The target is a winged helix-turn-helix domain from Bacteroidales.

Target sequence: MDENIIQQWIDKLYTALKRETGMSIQDLKVECGLSDKEIYLIIGWLIHDHKIIYDMTTDRIKIECEEMNLTCYNTYSMT

Starting nanobody (VHH), numbered sequentially rather than by an antibody scheme: DVQLVESGGGLVQPGGSLRLSCAASESIISLYIMAWYRQGPGEQRELVAVIWLDGSTGYADSVKGRFTISRDNAKNMVYLLMSNLRPEDTAVYYCNRRFGGPWGQGTQVTVSS

Backbone model:
């Protein structure tokens, strides 16, 4: 699988999650416009790489602030 | 591999303005979250501004209100408009994908006395 194509899918996922307290996998799939195979592949990769987490109490995927500190802390001045 | 070429740097006085440009070798700017970084003398490269796929933007606190990142998908370009420049903004500026990608040569910005 082309690393560039995977990164494009990941960037869609990050864009969807940047302002949210988390999203269910189904909502994330719809928002990103990805197939089941594509969304589960990148979710598995990103969880293993500690970029995102699954929050069992809310049943949601969210960005792991530790690795993505600039994204979380610099969550962007939206003027 | 996609090549990114930065330009528009130069020598400016404090309080001046510059617009940096980032050209991609392929029509790919719309496909990635894009960012500007800078590296001052003896410093680590730092994130300065980011533009997301939906067009929203983010900035480092040190440049907030003075710098503006933008993207022109039709021209396959990313820009950084820098206003009210300070000597502390002196650095080599780089454009890249926010997540991954090879580094270009950068463009030098010098804000002098």
């Amino acid at each position: 699988m082309d690393e560039n194509i995977i990164q494009q899918w990941i960037d869609k996922l990050y864009t969807a999650l940047k302002r949210e307290t988390g999203m269910s996998i189904q909502d994330l799939k719809v928002e990103c416009g990805l197939s089941d195979k594509e969304i589960y592949l990148i979710i598995g990769w990103l969880i293993h790489d500690h970029k995102i987490i699954y929050d069992m109490t809310t049943d949601r995927i969210k960005i792991e602030c530790e690795e993505m500190n600039l994204t979380c802390y610099n969550t962007y001045s939206m003027t | 591999d996609v090549q990114l070429v930065e330009s528009g740097g130069g020598l400016v006085q404090p309080g001046g303005s510059l617009r940096l440009s980032c050209a991609a070798s392929e029509s790919i700017i719309s496909l990635y979250i894009m960012a500007w970084y800078r590296q001052g003398p003896g410093e680590q490269r730092e994130l300065v501004a980011v533009i997301w796929l939906d067009g929203s933007t983010g900035y480092a606190d040190s440049v907030k209100g003075r710098f503006t990142i933008s993207r022109d998908n039709a021209k396959n370009m990313v820009y950084l408009l820098m206003s009210n420049l300070r000597p502390e903004d002196t650095a080599v500026y780089y454009c890249n994908r926010r997540f991954g990608g090879p580094w270009g040569q950068g463009t030098q910005v010098t804000v002098s006395s």

All structures and outcomes here come from computational prediction, and none from an experiment.

The first candidate, F99Q in CDR3, is expected to hurt greatly relative to the starting design, which serves as the template until an edit improves on it. The phenylalanine rests against the target's Y14 and M68, whereas with glutamine the nanobody cannot be placed reliably. A polar amide is probably a poor substitute for a ring on this hydrophobic patch.

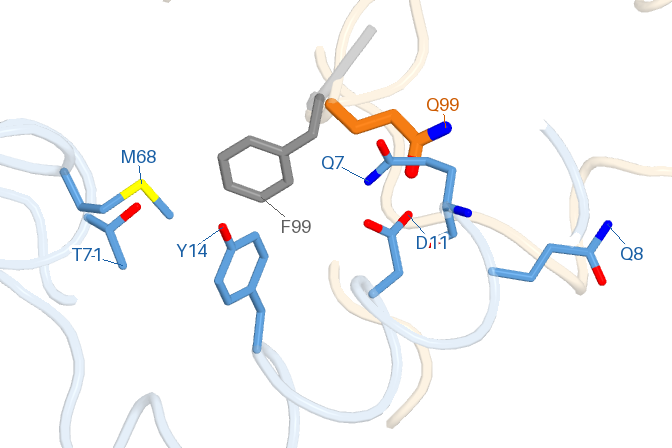
F99Q is overlaid on the template's pose, with the old side chain in gray, the new one in orange and target residues, including Y14 and M68, in blue. In every panel, a dashed line is a polar contact in that particular model; a bond that most other predictions lack is treated as absent in the text.

With Y32L in CDR1, the modelled interface deteriorates sharply. The tyrosine lies against the target's Q7 and Q8 and forms hydrogen bonds to Q8 and the backbone of N4. Leucine has neither a flat ring nor a hydroxyl, which may explain why no convincing binding mode emerges.

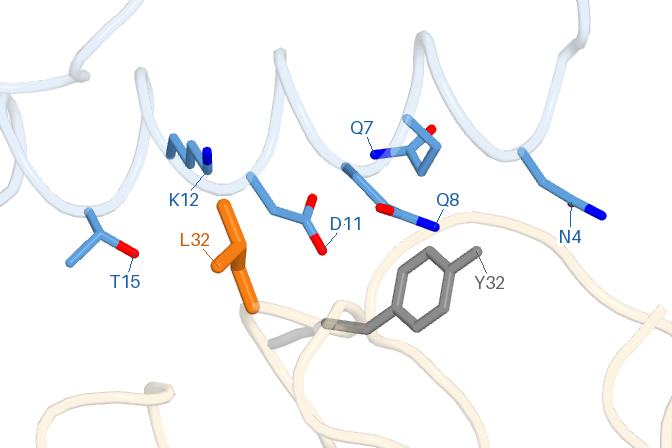
Y32L is overlaid on the template's pose beside target residues N4, Q7 and Q8.

F99M is predicted to be very harmful. Methionine keeps this CDR3 position hydrophobic, yet the placement of the nanobody becomes uncertain, as it does with glutamine. The target's Y14 and M68 therefore seem to need the shape or rigidity of a ring as well as a nonpolar partner.

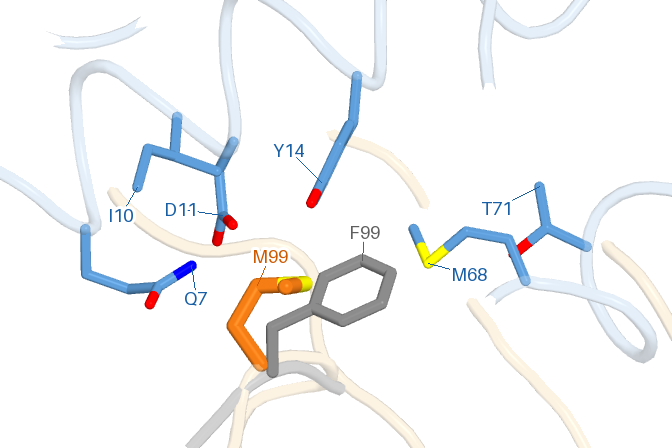
F99M is overlaid on the template's pose near target residues Y14 and M68.

In CDR2, W52S is expected to hurt. The tryptophan spans the target's Y14, T15, K18 and T71, touching both helix and loop. Serine is presumably too small to bridge them, and the candidate has no dependable pose.

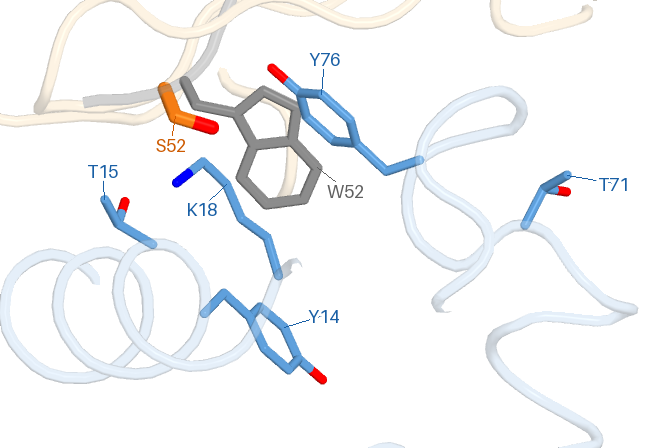
W52S is shown with target residues Y14, T15, K18 and T71.

S56Q, also in CDR2, leaves the modelled interface about as good as before. Serine contacts the target's M78, while the longer glutamine leans on K18 and Y76 instead. The exchange appears to be an even one, and the template keeps serine.

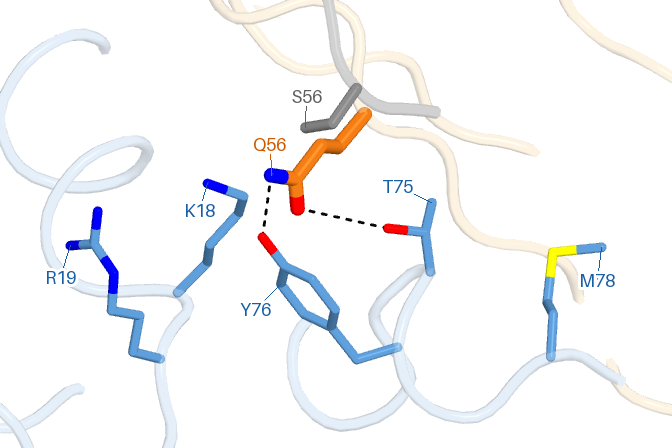
S56Q is shown with target residues K18, Y76 and M78.

The CDR2 edit V50A is predicted to be harmless, but brings no gain and is not kept. Alanine gives up valine's contact with the target's Y76. Elsewhere, the binder's W52 loses touch with target Y14, while the backbone of its L53 gains a hydrogen bond to target T15, so the changes may offset one another.

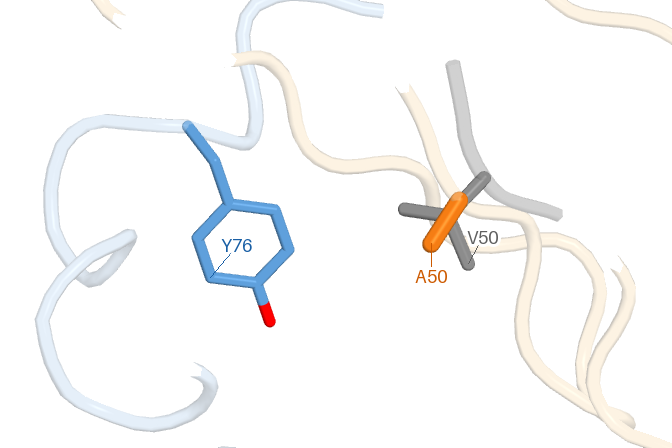
V50A is shown beside target residue Y76.

With G58D in CDR2, the modelled interface improves, and this candidate becomes the template. Glycine only grazes the target's Y76, whereas aspartate settles against T71 in a target loop. The pose also shifts, so the benefit may come from the repositioning as much as from the new contact.

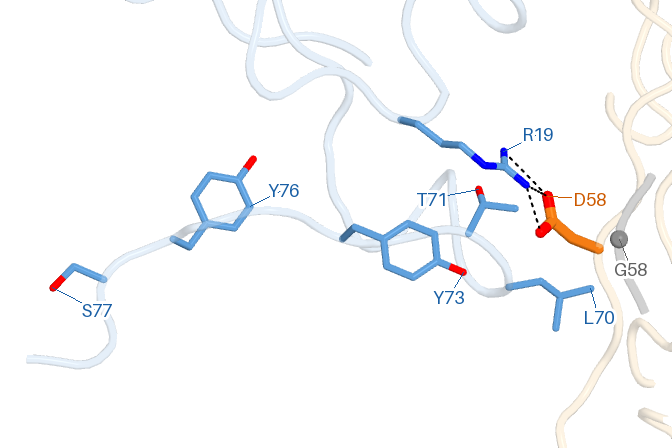
G58D is shown with target residues R19, T71 and Y76.

L53H, in the same loop, is expected to hurt severely. Leucine nestles against D11, K12 and T15 on a target helix, and with histidine no trustworthy pose is found. A rigid, polar ring probably fits less well against the carbon portions of these side chains.

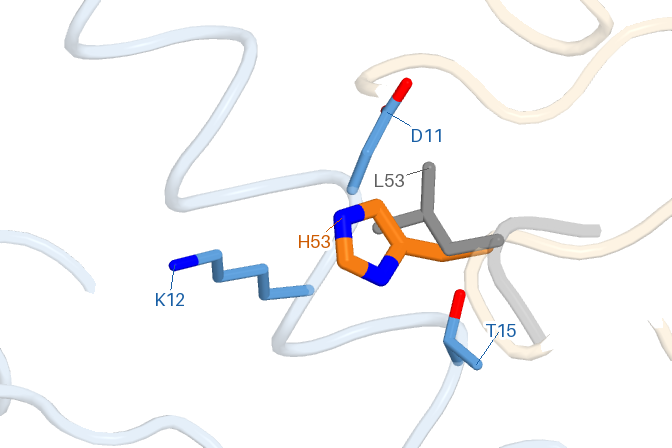
L53H is shown with target residues D11, K12 and T15.

S56D is predicted to be helpful and joins G58D in the template. In the shifted pose, serine makes a hydrogen bond to the target's K18. Aspartate lies against K18 and forms salt bridges with both K18 and R19. Since neutral glutamine brings no gain here, albeit on the earlier template, the negative charge is the likely advantage.

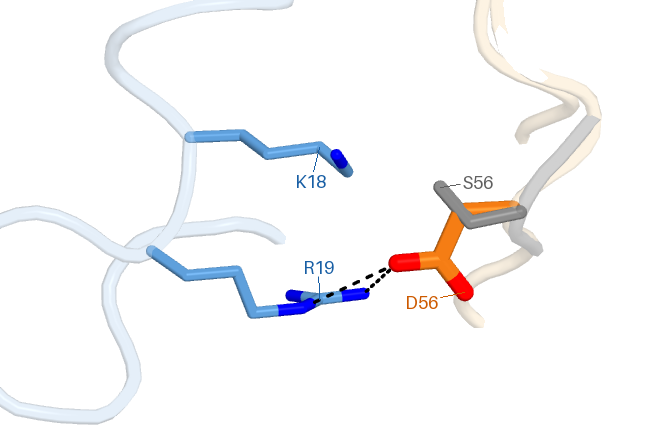
S56D is shown with target residues K18 and R19.

The modelled interface deteriorates greatly with D54Q. This CDR2 aspartate touches the target's T15 and forms a salt bridge with K18, and the glutamine candidate cannot be positioned with confidence. Lost charge, added length or both may be responsible, and the binder's nearby D56 evidently does not compensate.

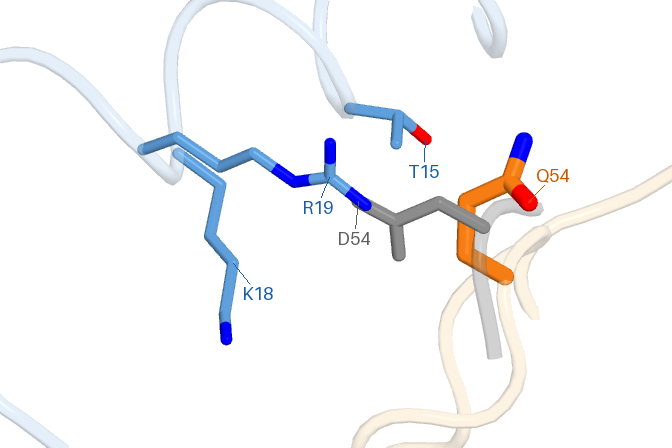
D54Q is shown with target residues T15, K18 and R19.

Y32Q is predicted to do substantial harm. Glutamine merely brushes the target's Q7 and D11, losing tyrosine's packing and its hydrogen bonds to N4 and Q8. The binder's R97 also trades its hydrogen bond to target N4 for contact with Q7. Taken with Y32L, this suggests that neither polarity nor hydrophobicity alone can replace a ring bearing a hydroxyl.

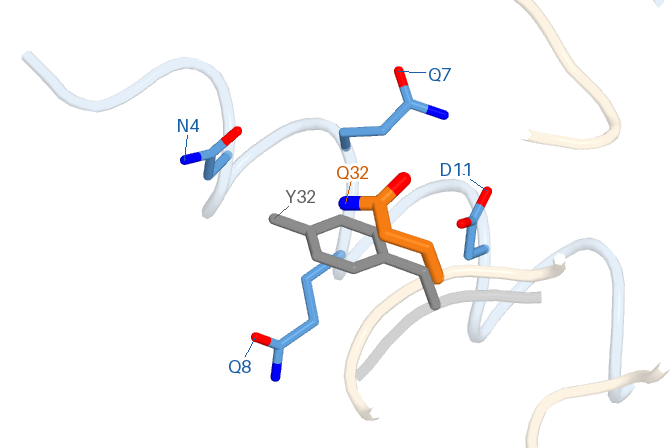
Y32Q is shown with target residues N4, Q7, Q8 and D11.

D58V is expected to hurt. In the current template, the binder's D58 forms a salt bridge with the target's R19, whereas valine finds no stable partner. The hydrogen bond from binder R97 to target N4 also disappears. Removing the charge pair plausibly loosens the fit beyond CDR2.

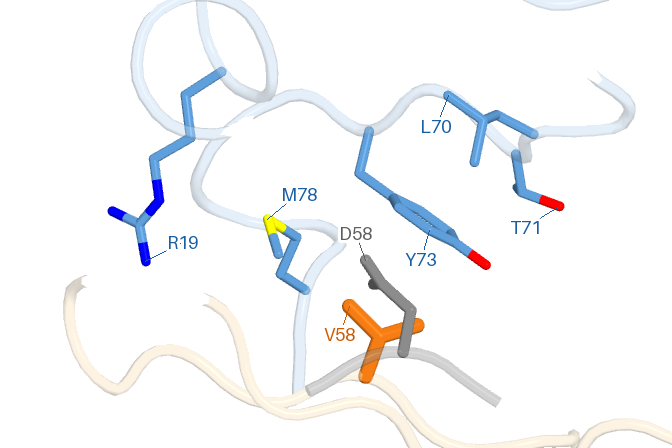
D58V is shown with target residues R19, L70 and T71.

In CDR1, L31K is predicted to be neutral and is not carried forward. Lysine rests against the target's Q8 just as leucine does, perhaps because its carbon chain offers a similar surface.

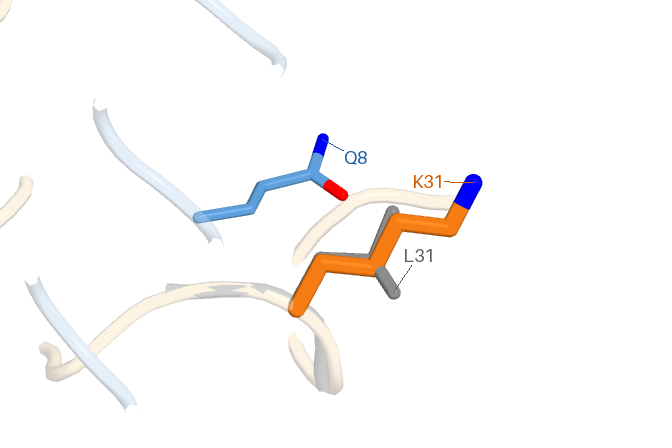
L31K is shown beside target residue Q8.

With L53I, the modelled interface deteriorates. Isoleucine keeps contact with the target's D11 and K12 but loses T15, and the binder's Y32 and R97 both lose their hydrogen bonds to target N4. The two side chains are isomers, so branching nearer the backbone is the probable cause.

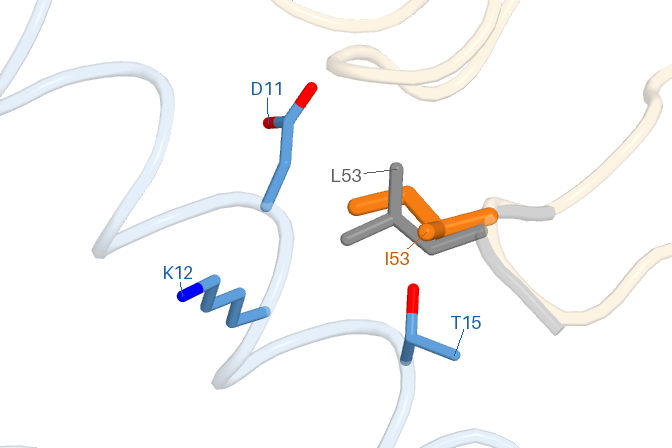
L53I is shown with target residues D11, K12 and T15.

D58W is predicted to be harmful. Tryptophan reaches the target's N74, but the salt bridge with R19 is gone. Contact from a large ring apparently does not repay the loss of that charge pair.

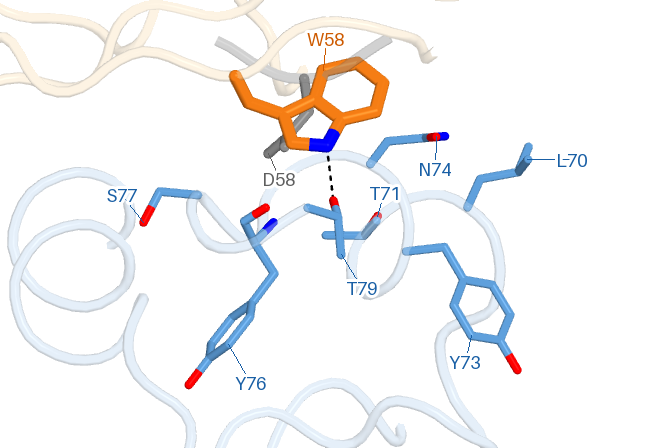
D58W is shown with target residues T71, Y73 and N74.

W52K is expected to hurt badly. In this template, tryptophan covers the target's M68 as well as Y14, T15, K18 and T71, while lysine leaves the complex without a reliable arrangement. As with serine, the missing aromatic surface is a likely cause, and a positive charge near target K18 may add repulsion.

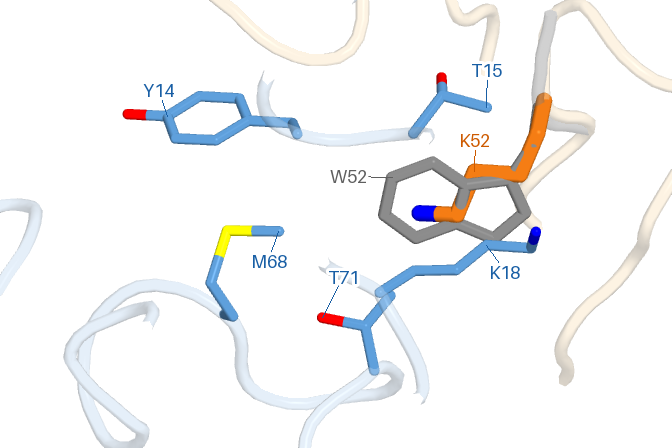
W52K is overlaid on the template's pose among target residues Y14, T15, K18, M68 and T71.

The reversion D58G makes the modelled interface deteriorate. Glycine scarcely reaches the target's M78 and cannot pair with R19, and the hydrogen bonds from binder Y32 and R97 to target N4 are lost. Glycine, valine and tryptophan all fall short despite their different sizes, which points to aspartate's charge as the useful feature.

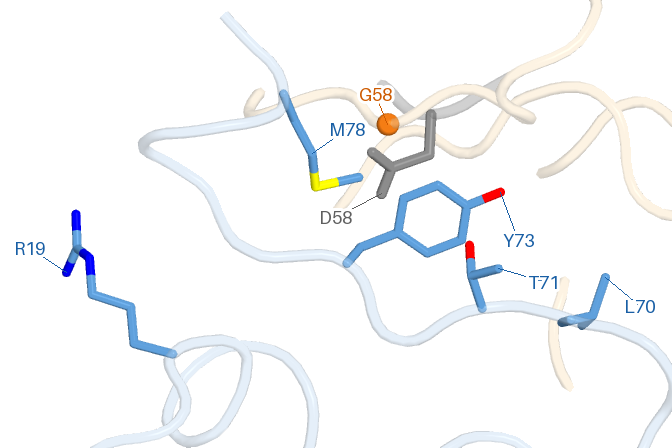
D58G is shown with target residues R19, T71 and M78.

L53Y is predicted to be strongly harmful. Tyrosine contacts the target's Q8, K12 and T15, with a hydrogen bond to Q8 and another from its backbone to T15, but it loses leucine's contact with D11. The binder's Y32 exchanges its hydrogen bonds to target Q8 and the N4 backbone for one to the N4 side chain. The binder's R97 leaves N4 to lie against target Q7 and bond to its backbone. The bulky ring seems to rearrange the neighboring interactions, at a cost that the new bonds do not cover.

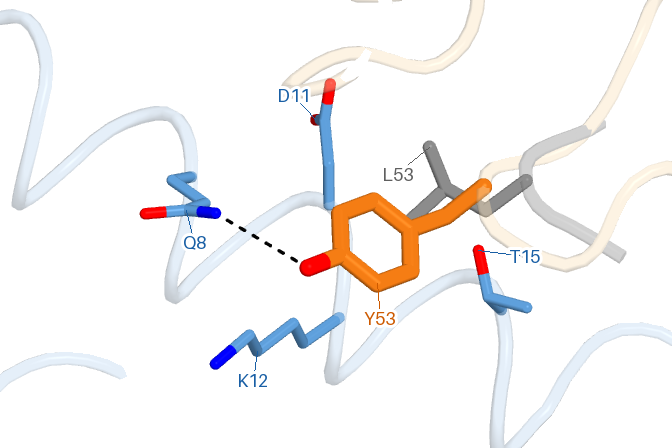
L53Y is shown with target residues Q8, D11, K12 and T15.

The best design overall is S56D/G58D. Its modelled interface is far better than that of the starting design, although it is predicted with only moderate confidence.

Final sequence: DVQLVESGGGLVQPGGSLRLSCAASESIISLYIMAWYRQGPGEQRELVAVIWLDGDTDYADSVKGRFTISRDNAKNMVYLLMSNLRPEDTAVYYCNRRFGGPWGQGTQVTVSS

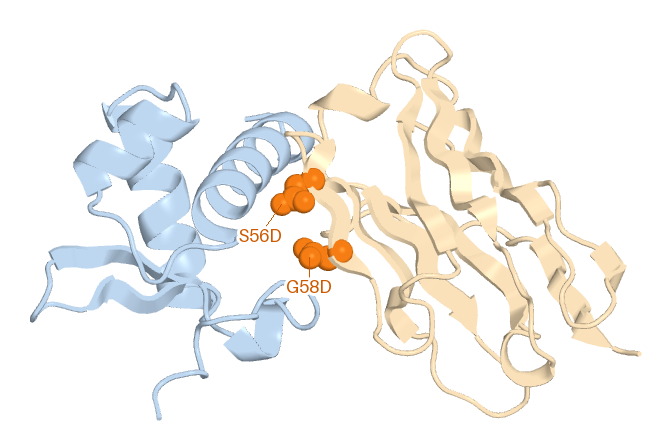
The whole final complex is shown with the target in pale blue, the binder in pale orange and the side chains of S56D/G58D as orange spheres.

Against this target, the predictions favor a binder with an acidic CDR2 facing the target's K18 and R19. The binder's D54 pairs with K18, its D58 with R19, and its D56 with both. They also favor three aromatic anchors on the binder: Y32 against target N4, Q7 and Q8; W52 across target Y14, T15, K18, M68 and T71; and F99 on target Y14 and M68. At binder position 53, leucine suits the helical surface of D11, K12 and T15 better than any replacement tried. Hydrogen bonds from the binder's I33 backbone, R97 and R98 to the target's D11, N4 and E67 backbone, respectively, add to the modelled interface, though no edit tests them directly.

Binder positions 31 and 50 tolerate lysine and alanine, respectively, without gain. The predictions argue against removing the aromatic rings, neutralizing the CDR2 aspartates or changing the shape of L53, even when the replacement looks conservative or offers new hydrogen bonds.